# Side-chain swaps at a nanobody's interface with a PqqD family protein

The target, a PqqD family protein from Roseobacteraceae: MARLLRQNEWLDVRQLEGQIFLIDEEGGRIHHLNETASALWRLLDTPATRKEVVAEFRFLFPEEDPVRLKSAIKGLLRDLVETGILKKSERQPPD

The starting binder, a 113-residue nanobody: EVQLVESGGGVVQPGGSLRLSCVASRITSNIILIAWYRQTPGNQRDWLATILGGAFKGYADSVKGRFTVSRDNAKNTVYLQMNSLRPEDTALYYCRDFLSNYWGQGTLVTVSS

The two are predicted to dock like this:
């Protein structure tokens, strides 16, 4: 059962020079996403599995070492989930 | 809303060079993940190159070593430097904001003697 990653819809989004700041008013925090994290955030405007996200990056950056790319993207996605920036869903996309 | 504008196309002899520009033209400097494509009549658009900020660049085998993608963040512009151009590079060239799926209008490149 593949879990979907999705944006935490309760965060307020601000953009500056192609970078994203997420404001968590309830938690009193501001998250600054670097360019790679910002791209991951925006890619998840449509919920997707970790494997789907990794596959997209492997297609777009074929010269990158696939093992290192997969590891970097997985690590960053895990960090974004742990900080509450992304959320996991128990279900596949509805049909 | 994001509008992308390509420029720099033209006519050039085989072996020549051109530099294409892709500029985000309105409110936001939201150039994060930009891809270049090209299209010949009767065919689908072919992916050529991708740039993600200053972190990653990717190229299709057909252009690797001849084309270079780069970004000037101060100008909110992505460039495609095309060297050693061949007649088969003749096409309409597009940039795409991969995250929003917005495409530019295209700029025509013609390589002929």
């Amino acid at each position: 059962m593949a879990r979907l990653l999705r944006q935490n819809e309760w965060l307020d989004v601000r953009q500056l020079e192609g970078q994203i700041f997420l404001i968590d008013e309830e938690g009193g925090r501001i998250h600054h996403l670097n360019e790679t994290a910002s791209a991951l955030w925006r890619l998840l405007d449509t919920p997707a599995t970790r494997k789907e996200v990794v596959a997209e990056f492997r297609f777009l950056f074929p010269e990158e070492d696939p093992v290192r790319l997969k590891s970097a993207i997985k690590g960053l996605l895990r960090d974004l989930v742990e900080t509450g920036i992304l959320k996991k869903s128990e279900r596949q996309p509805p049909d | 809303e994001v509008q992308l504008v390509e420029s720099g196309g033209g006519v050039v002899q085989p072996g020549g060079s051109l530099r294409l520009s892709c500029v985000a033209s309105r409110i936001t400097s939201n150039i994060i993940l930009i891809a270049w494509y090209r299209q010949t009549p009767g065919n689908q658009r072919d992916w050529l190159a991708t740039i993600l900020g200053g972190a990653f660049k990717g190229y299709a085998d057909s252009v690797k070593g001849r084309f270079t993608v780069s970004r000037d963040n101060a100008k909110n512009t992505v460039y495609l430097q095309m060297n050693s151009l061949r007649p088969e590079d003749t096409a309409l060239y597009y940039c795409r904001d991969f995250l929003s799926n917005y495409w530019g209008q295209g700029t025509l490149v013609t390589v002929s003697s």

The site centres on two helical stretches of the target, one carrying E35, T36, A39, R42 and L43, the other E56, F57, F59 and L60. The second runs into a loop from F61 to E64, and a pair of strands spanning V13 to I20 borders the site. Numbering is sequential along each chain and follows no antibody scheme.

At the start, the binder's CDR2 and nearby framework cover target L60, F61 and the loop beyond. CDR3 lies against both helices, while CDR1 reaches toward target Q15.

Every structure and binding effect here is computed, a prediction model's judgement of the interface rather than a measurement. Each candidate makes one swap in the incumbent, the best design so far.

## CDR2 over the helices and loop

The first candidate, G58S, is predicted to impair binding severely. The binder's G58 lies just within reach of target L60, F61, P62 and E63, and with serine there the complex has no reliable pose. Glycine lets a backbone approach its partner closely, so the likely trouble is that even a small side chain has nowhere to go.

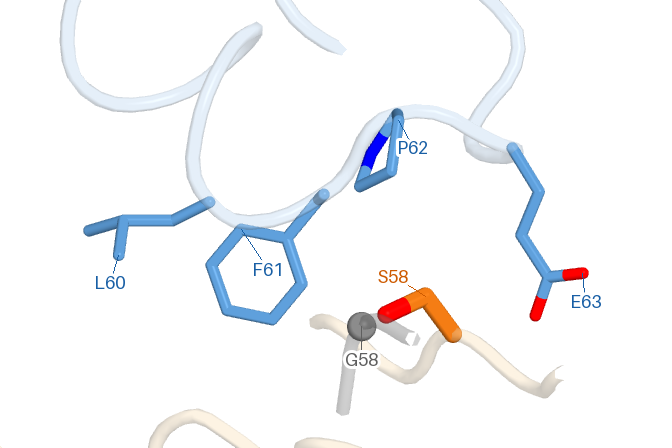
G58S beside target L60, F61, P62 and E63, with the old residue in gray, the new one in orange and the target's residues in blue. Only one of the repeated predictions is pictured each time, with dashes for its possible hydrogen bonds; only those that persist from model to model count as bonds in the text.

In this model, T50F appears to leave the binder far worse at binding the target. The binder's threonine rests against target L60 and F61, whereas the phenylalanine variant cannot be placed with confidence. A ring would suit those nonpolar neighbours chemically, but it probably needs more room than threonine leaves.

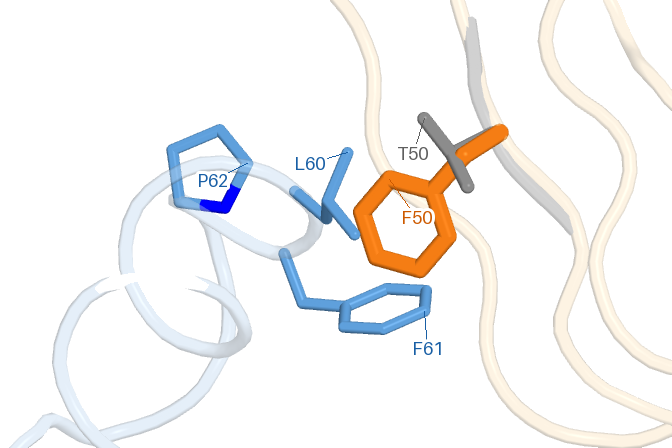
T50F, laid onto the earlier design's pose, with target L60, F61 and P62.

The L52M variant is expected to bind less tightly than the incumbent, which remains the starting design. The binder's L52 bridges the helices, touching target T36 and A39 on one side and F57 and F61 on the other. Methionine is similarly nonpolar but unbranched and more flexible. Shape may be the issue, though there is no trustworthy pose to inspect.

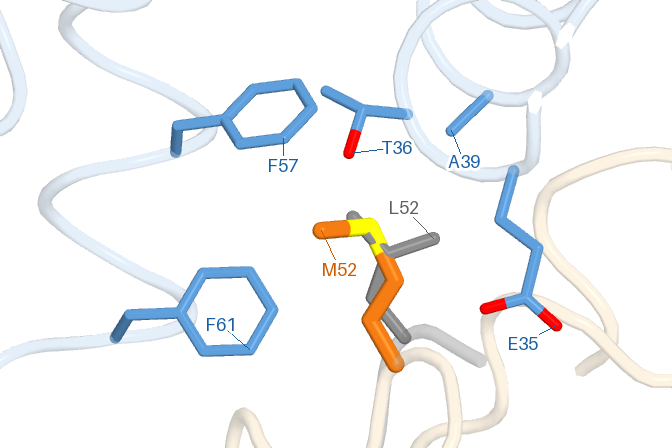
L52M among target E35, T36, A39, F57 and F61.

## CDR3 and CDR2 across the helices

F98W is predicted to improve binding, and it becomes the incumbent. In CDR3, phenylalanine lies against target E56 and L60. Tryptophan keeps L60, extends to target F59 and hydrogen-bonds to E56. The indole offers both a broader face and an NH donor, which plausibly suits a hydrophobic patch with a carboxylate at its edge.

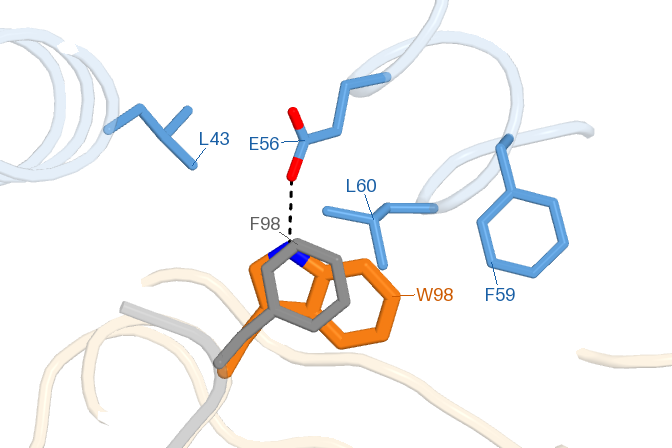
F98W with target L43, E56, F59 and L60.

Made again with W98 in place, L52M appears in the model to leave the binder worse off. This time there is a pose to read: methionine still meets target T36, F57 and F61, but loses A39. Seeing the same result on both backgrounds suggests that leucine's branched shape matters as well as its hydrophobicity.

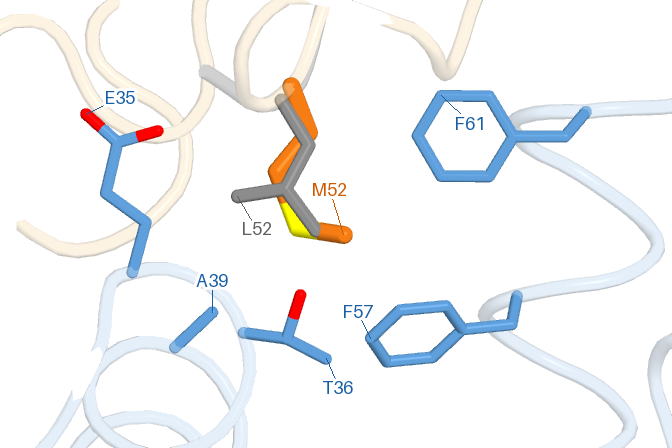
L52M with target E35, T36, A39, F57 and F61.

## CDR1 by the strands, CDR2 by the helices and loop

The S29A variant is computed to bind about as tightly as the incumbent, so serine stays. In CDR1, S29 only grazes target E17 and G18, and alanine makes no persistent contact. The hydroxyl seems to contribute little.

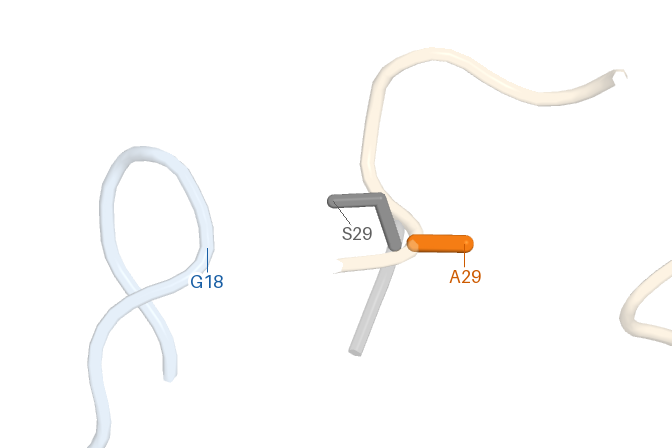
S29A near target G18.

G58N sharply impairs predicted binding. The binder's glycine again skims the target from L60 to E63, and asparagine, like serine, leaves no dependable pose. Both results fit a gap too narrow for a side chain, although a backbone conformation that favors glycine could also explain them.

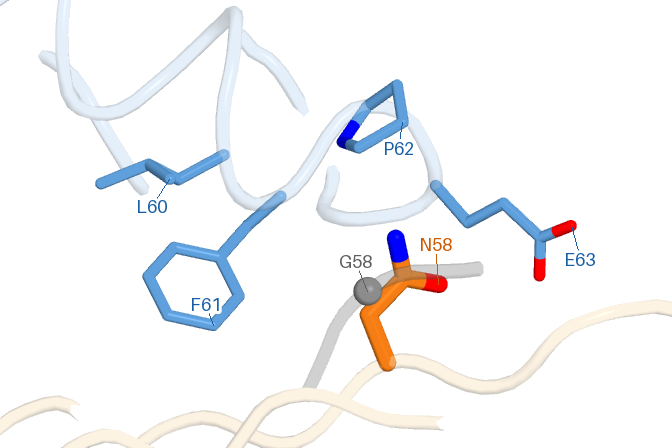
G58N beside target L60, F61, P62 and E63.

In this model, A55D appears to leave the binder no better or worse, and it is not kept. Alanine and aspartate alike only brush target T36 from this CDR2 position. Elsewhere, binder I32 picks up packing against target E35 without evident benefit. The position is probably exposed enough for the new charge to stay solvated.

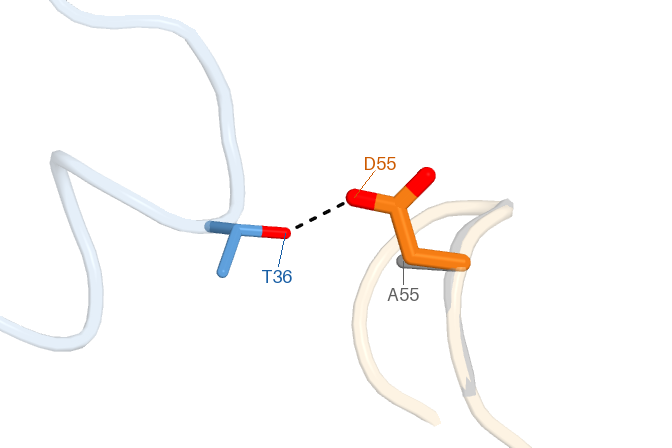
A55D near target T36.

The L52Q variant is expected to bind far less tightly than the incumbent. Glutamine keeps leucine's contacts with target T36, A39 and F61 and adds a hydrogen bond to the backbone of target E35, while binder L33 gains contact with target F61. However, the packing against target F57 is gone. The hydrogen bond probably cannot repay the cost of stripping water from an amide in so nonpolar a spot.

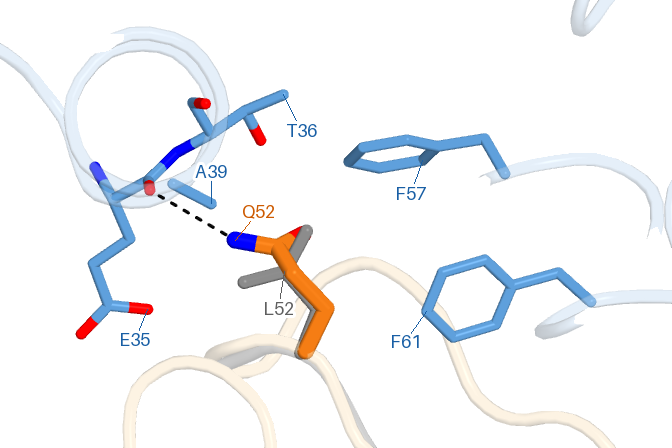
L52Q among target E35, T36, A39, F57 and F61.

## CDR1 between the strands and the E35 helix

S29F is predicted to improve binding, and it joins F98W in the incumbent. Where serine hardly reached target E17 and G18, the ring settles against target Q15, I20 and R42, spanning strands and helix. Binder N30 also gains a backbone-to-backbone hydrogen bond with target G18, binder I32 meets target E35, and framework W47 meets target F59. Since alanine made no difference here, the gain likely comes from a side chain large enough to reach this surface.

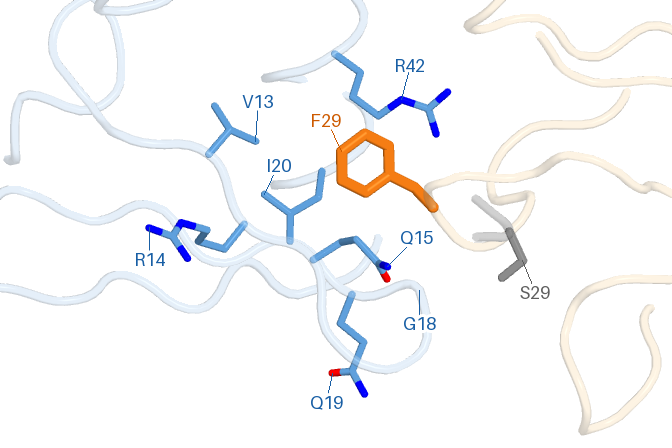
S29F with target V13, R14, Q15, G18, Q19, I20 and R42.

As modelled, I32N leaves the binder much worse at binding the target. Isoleucine simply leans on target E35. Asparagine keeps that contact and hydrogen-bonds to the E35 backbone and to target R42. Binder D97 also gains a salt bridge with R42 and binder L52 touches target T36, while binder W47 loses target F59.

These mostly added contacts do not explain so large a drop. One possibility is that the polar groups give up more in leaving water than they recover at the interface.

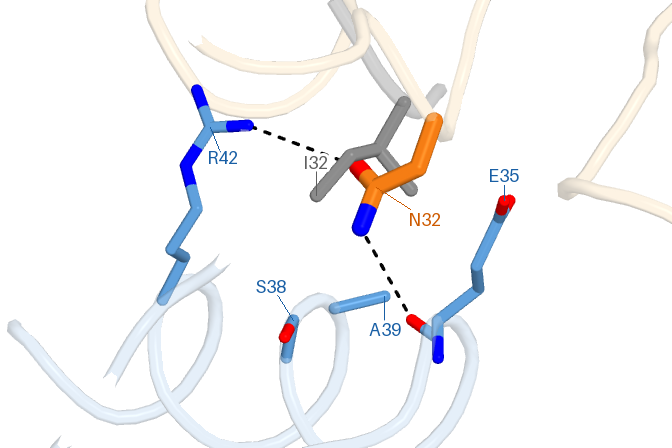
I32N with target E35, S38, A39 and R42.

The T28D variant is computed to bind less tightly than the incumbent. The binder's threonine sits against target Q15, which aspartate scarcely reaches. Next door, binder F29 loses its packing with target Q15, I20 and R42. New contacts from binder L52 to target T36 and from binder F56 to target F57 do not make up the difference. The swap may unsettle CDR1, so that much of the cost falls on its neighbour.

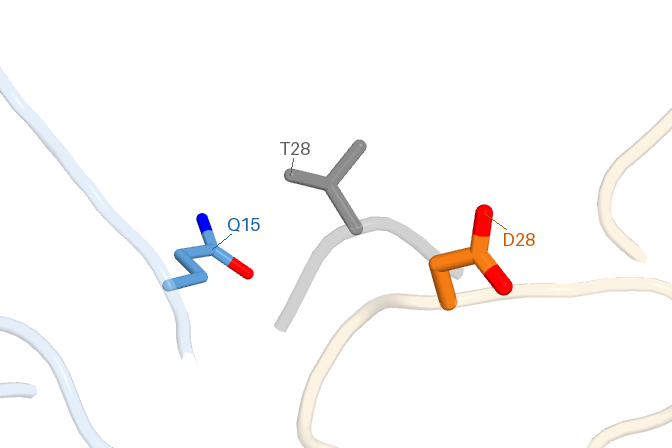
T28D beside target Q15.

## The helical face under CDR3 and CDR2

W98Y is predicted to impair binding. Like the binder's tryptophan, tyrosine hydrogen-bonds to target E56 and lies against E56 and L60, but it misses target F59. Phenylalanine lacked that contact too. The comparison suggests that the hydrogen bond alone does not account for tryptophan's advantage, and that the larger ring's reach matters.

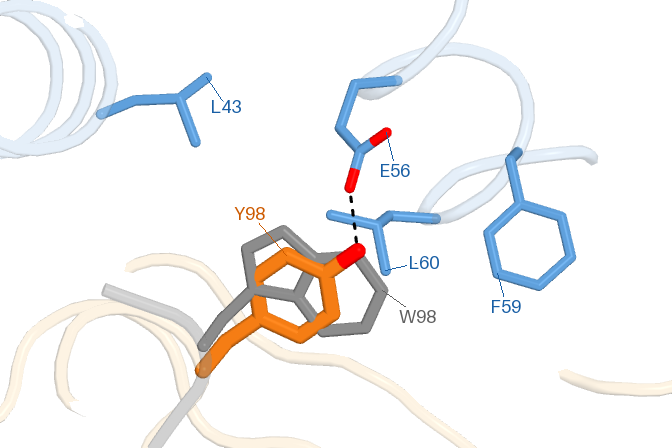
W98Y with target L43, E56, F59 and L60.

In this model, G54L appears to make the nanobody a poorer binder. Glycine in CDR2 is only in glancing contact with target E35. The leucine variant makes a backbone hydrogen bond to it, but the new side chain finds nothing to pack against. The contacts do not explain the loss, though leucine may strain a turn that glycine adopts easily.

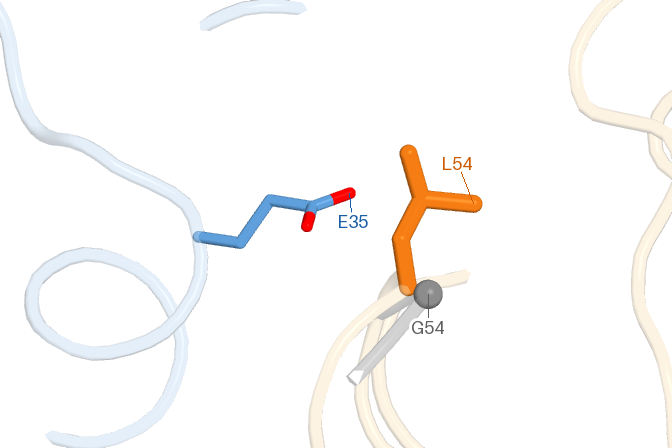
G54L near target E35.

The T50K variant is expected to bind far more weakly than the incumbent. The binder's threonine is still seated on target L60 and F61, and lysine yields no credible pose. A charge is ill suited to those neighbours, but uncharged phenylalanine fared badly too, so limited room is the simplest explanation for both.

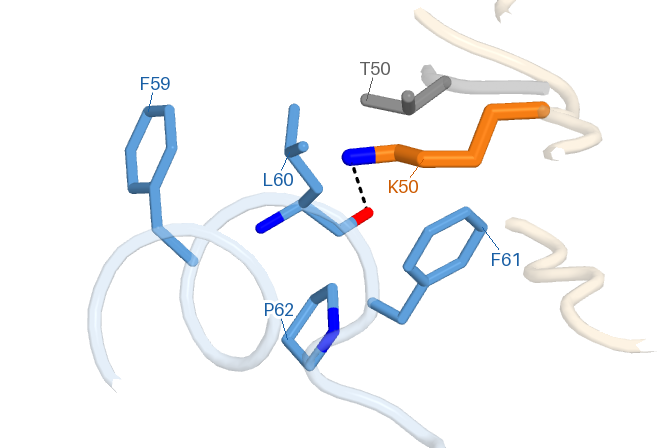
T50K with target F59, L60, F61 and P62.

L99F greatly impairs predicted binding. Leucine and phenylalanine contact the same target residues from CDR3, namely A39, R42 and L43. The differences show in CDR1, where binder F29 loses target Q15, I20 and R42, although binder N30 gains a backbone hydrogen bond to Q15 and binder I32 meets A39. Because binder positions 29 and 99 share target R42, a bulkier residue at one may dislodge the other.

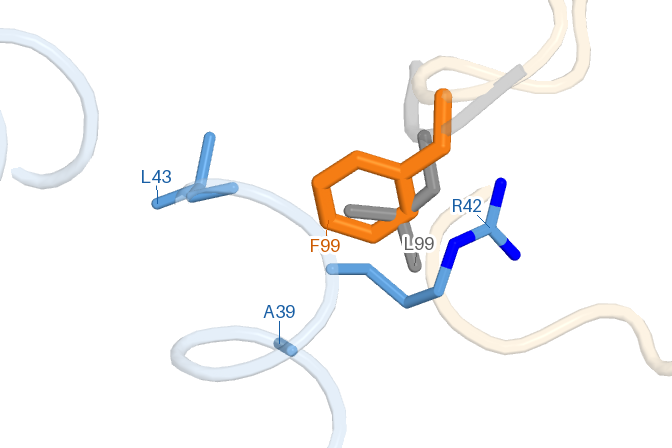
L99F with target A39, R42 and L43.

## The whole interface

The best design carries S29F+F98W. It is predicted to bind far better than the starting nanobody, with moderate confidence in the modelled interface.

Its sequence: EVQLVESGGGVVQPGGSLRLSCVASRITFNIILIAWYRQTPGNQRDWLATILGGAFKGYADSVKGRFTVSRDNAKNTVYLQMNSLRPEDTALYYCRDWLSNYWGQGTLVTVSS

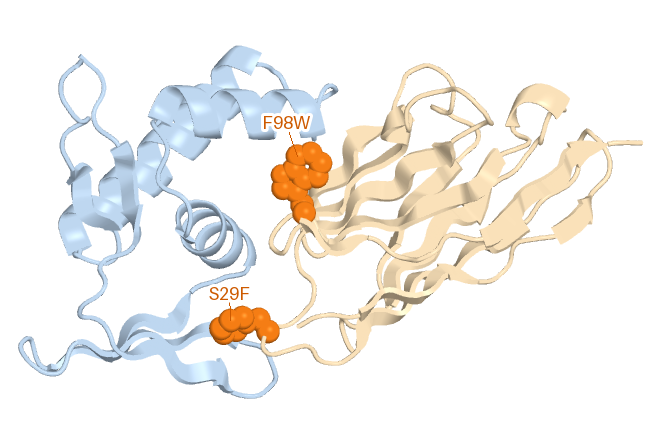
The final complex, with the target in pale blue, the binder in pale orange and the side chains from S29F+F98W as orange spheres.

## What this target wants from a binder

The predictions favor large aromatics where there is more target surface to reach. At binder position 29, phenylalanine spans target Q15, I20 and R42. At binder position 98, tryptophan covers target F59 and L60 while hydrogen-bonding to E56, and smaller rings do less well.

Over the nonpolar centre, they favor the compact residues the binder already has: T50 on target L60 and F61, L52 on target F57 and F61, L99 on target A39, R42 and L43, and G58 beside the target's loop. Binder T28, I32 and G54 each also fare better than the one alternative tried, while position 55 accepts alanine or aspartate.

The binder's framework completes the modelled interface, with W47 against target F59, L60 and P62, K64 salt-bridged to target E63, and R71 and K75 to target E35. These positions were never swapped, so their importance is untested.

The predictions argue against added bulk at binder positions 50, 54, 58 and 99, against swaps that pull F29 off its patch, and against trading the branched hydrophobes at 32 and 52 for amides, even when the amide makes new hydrogen bonds.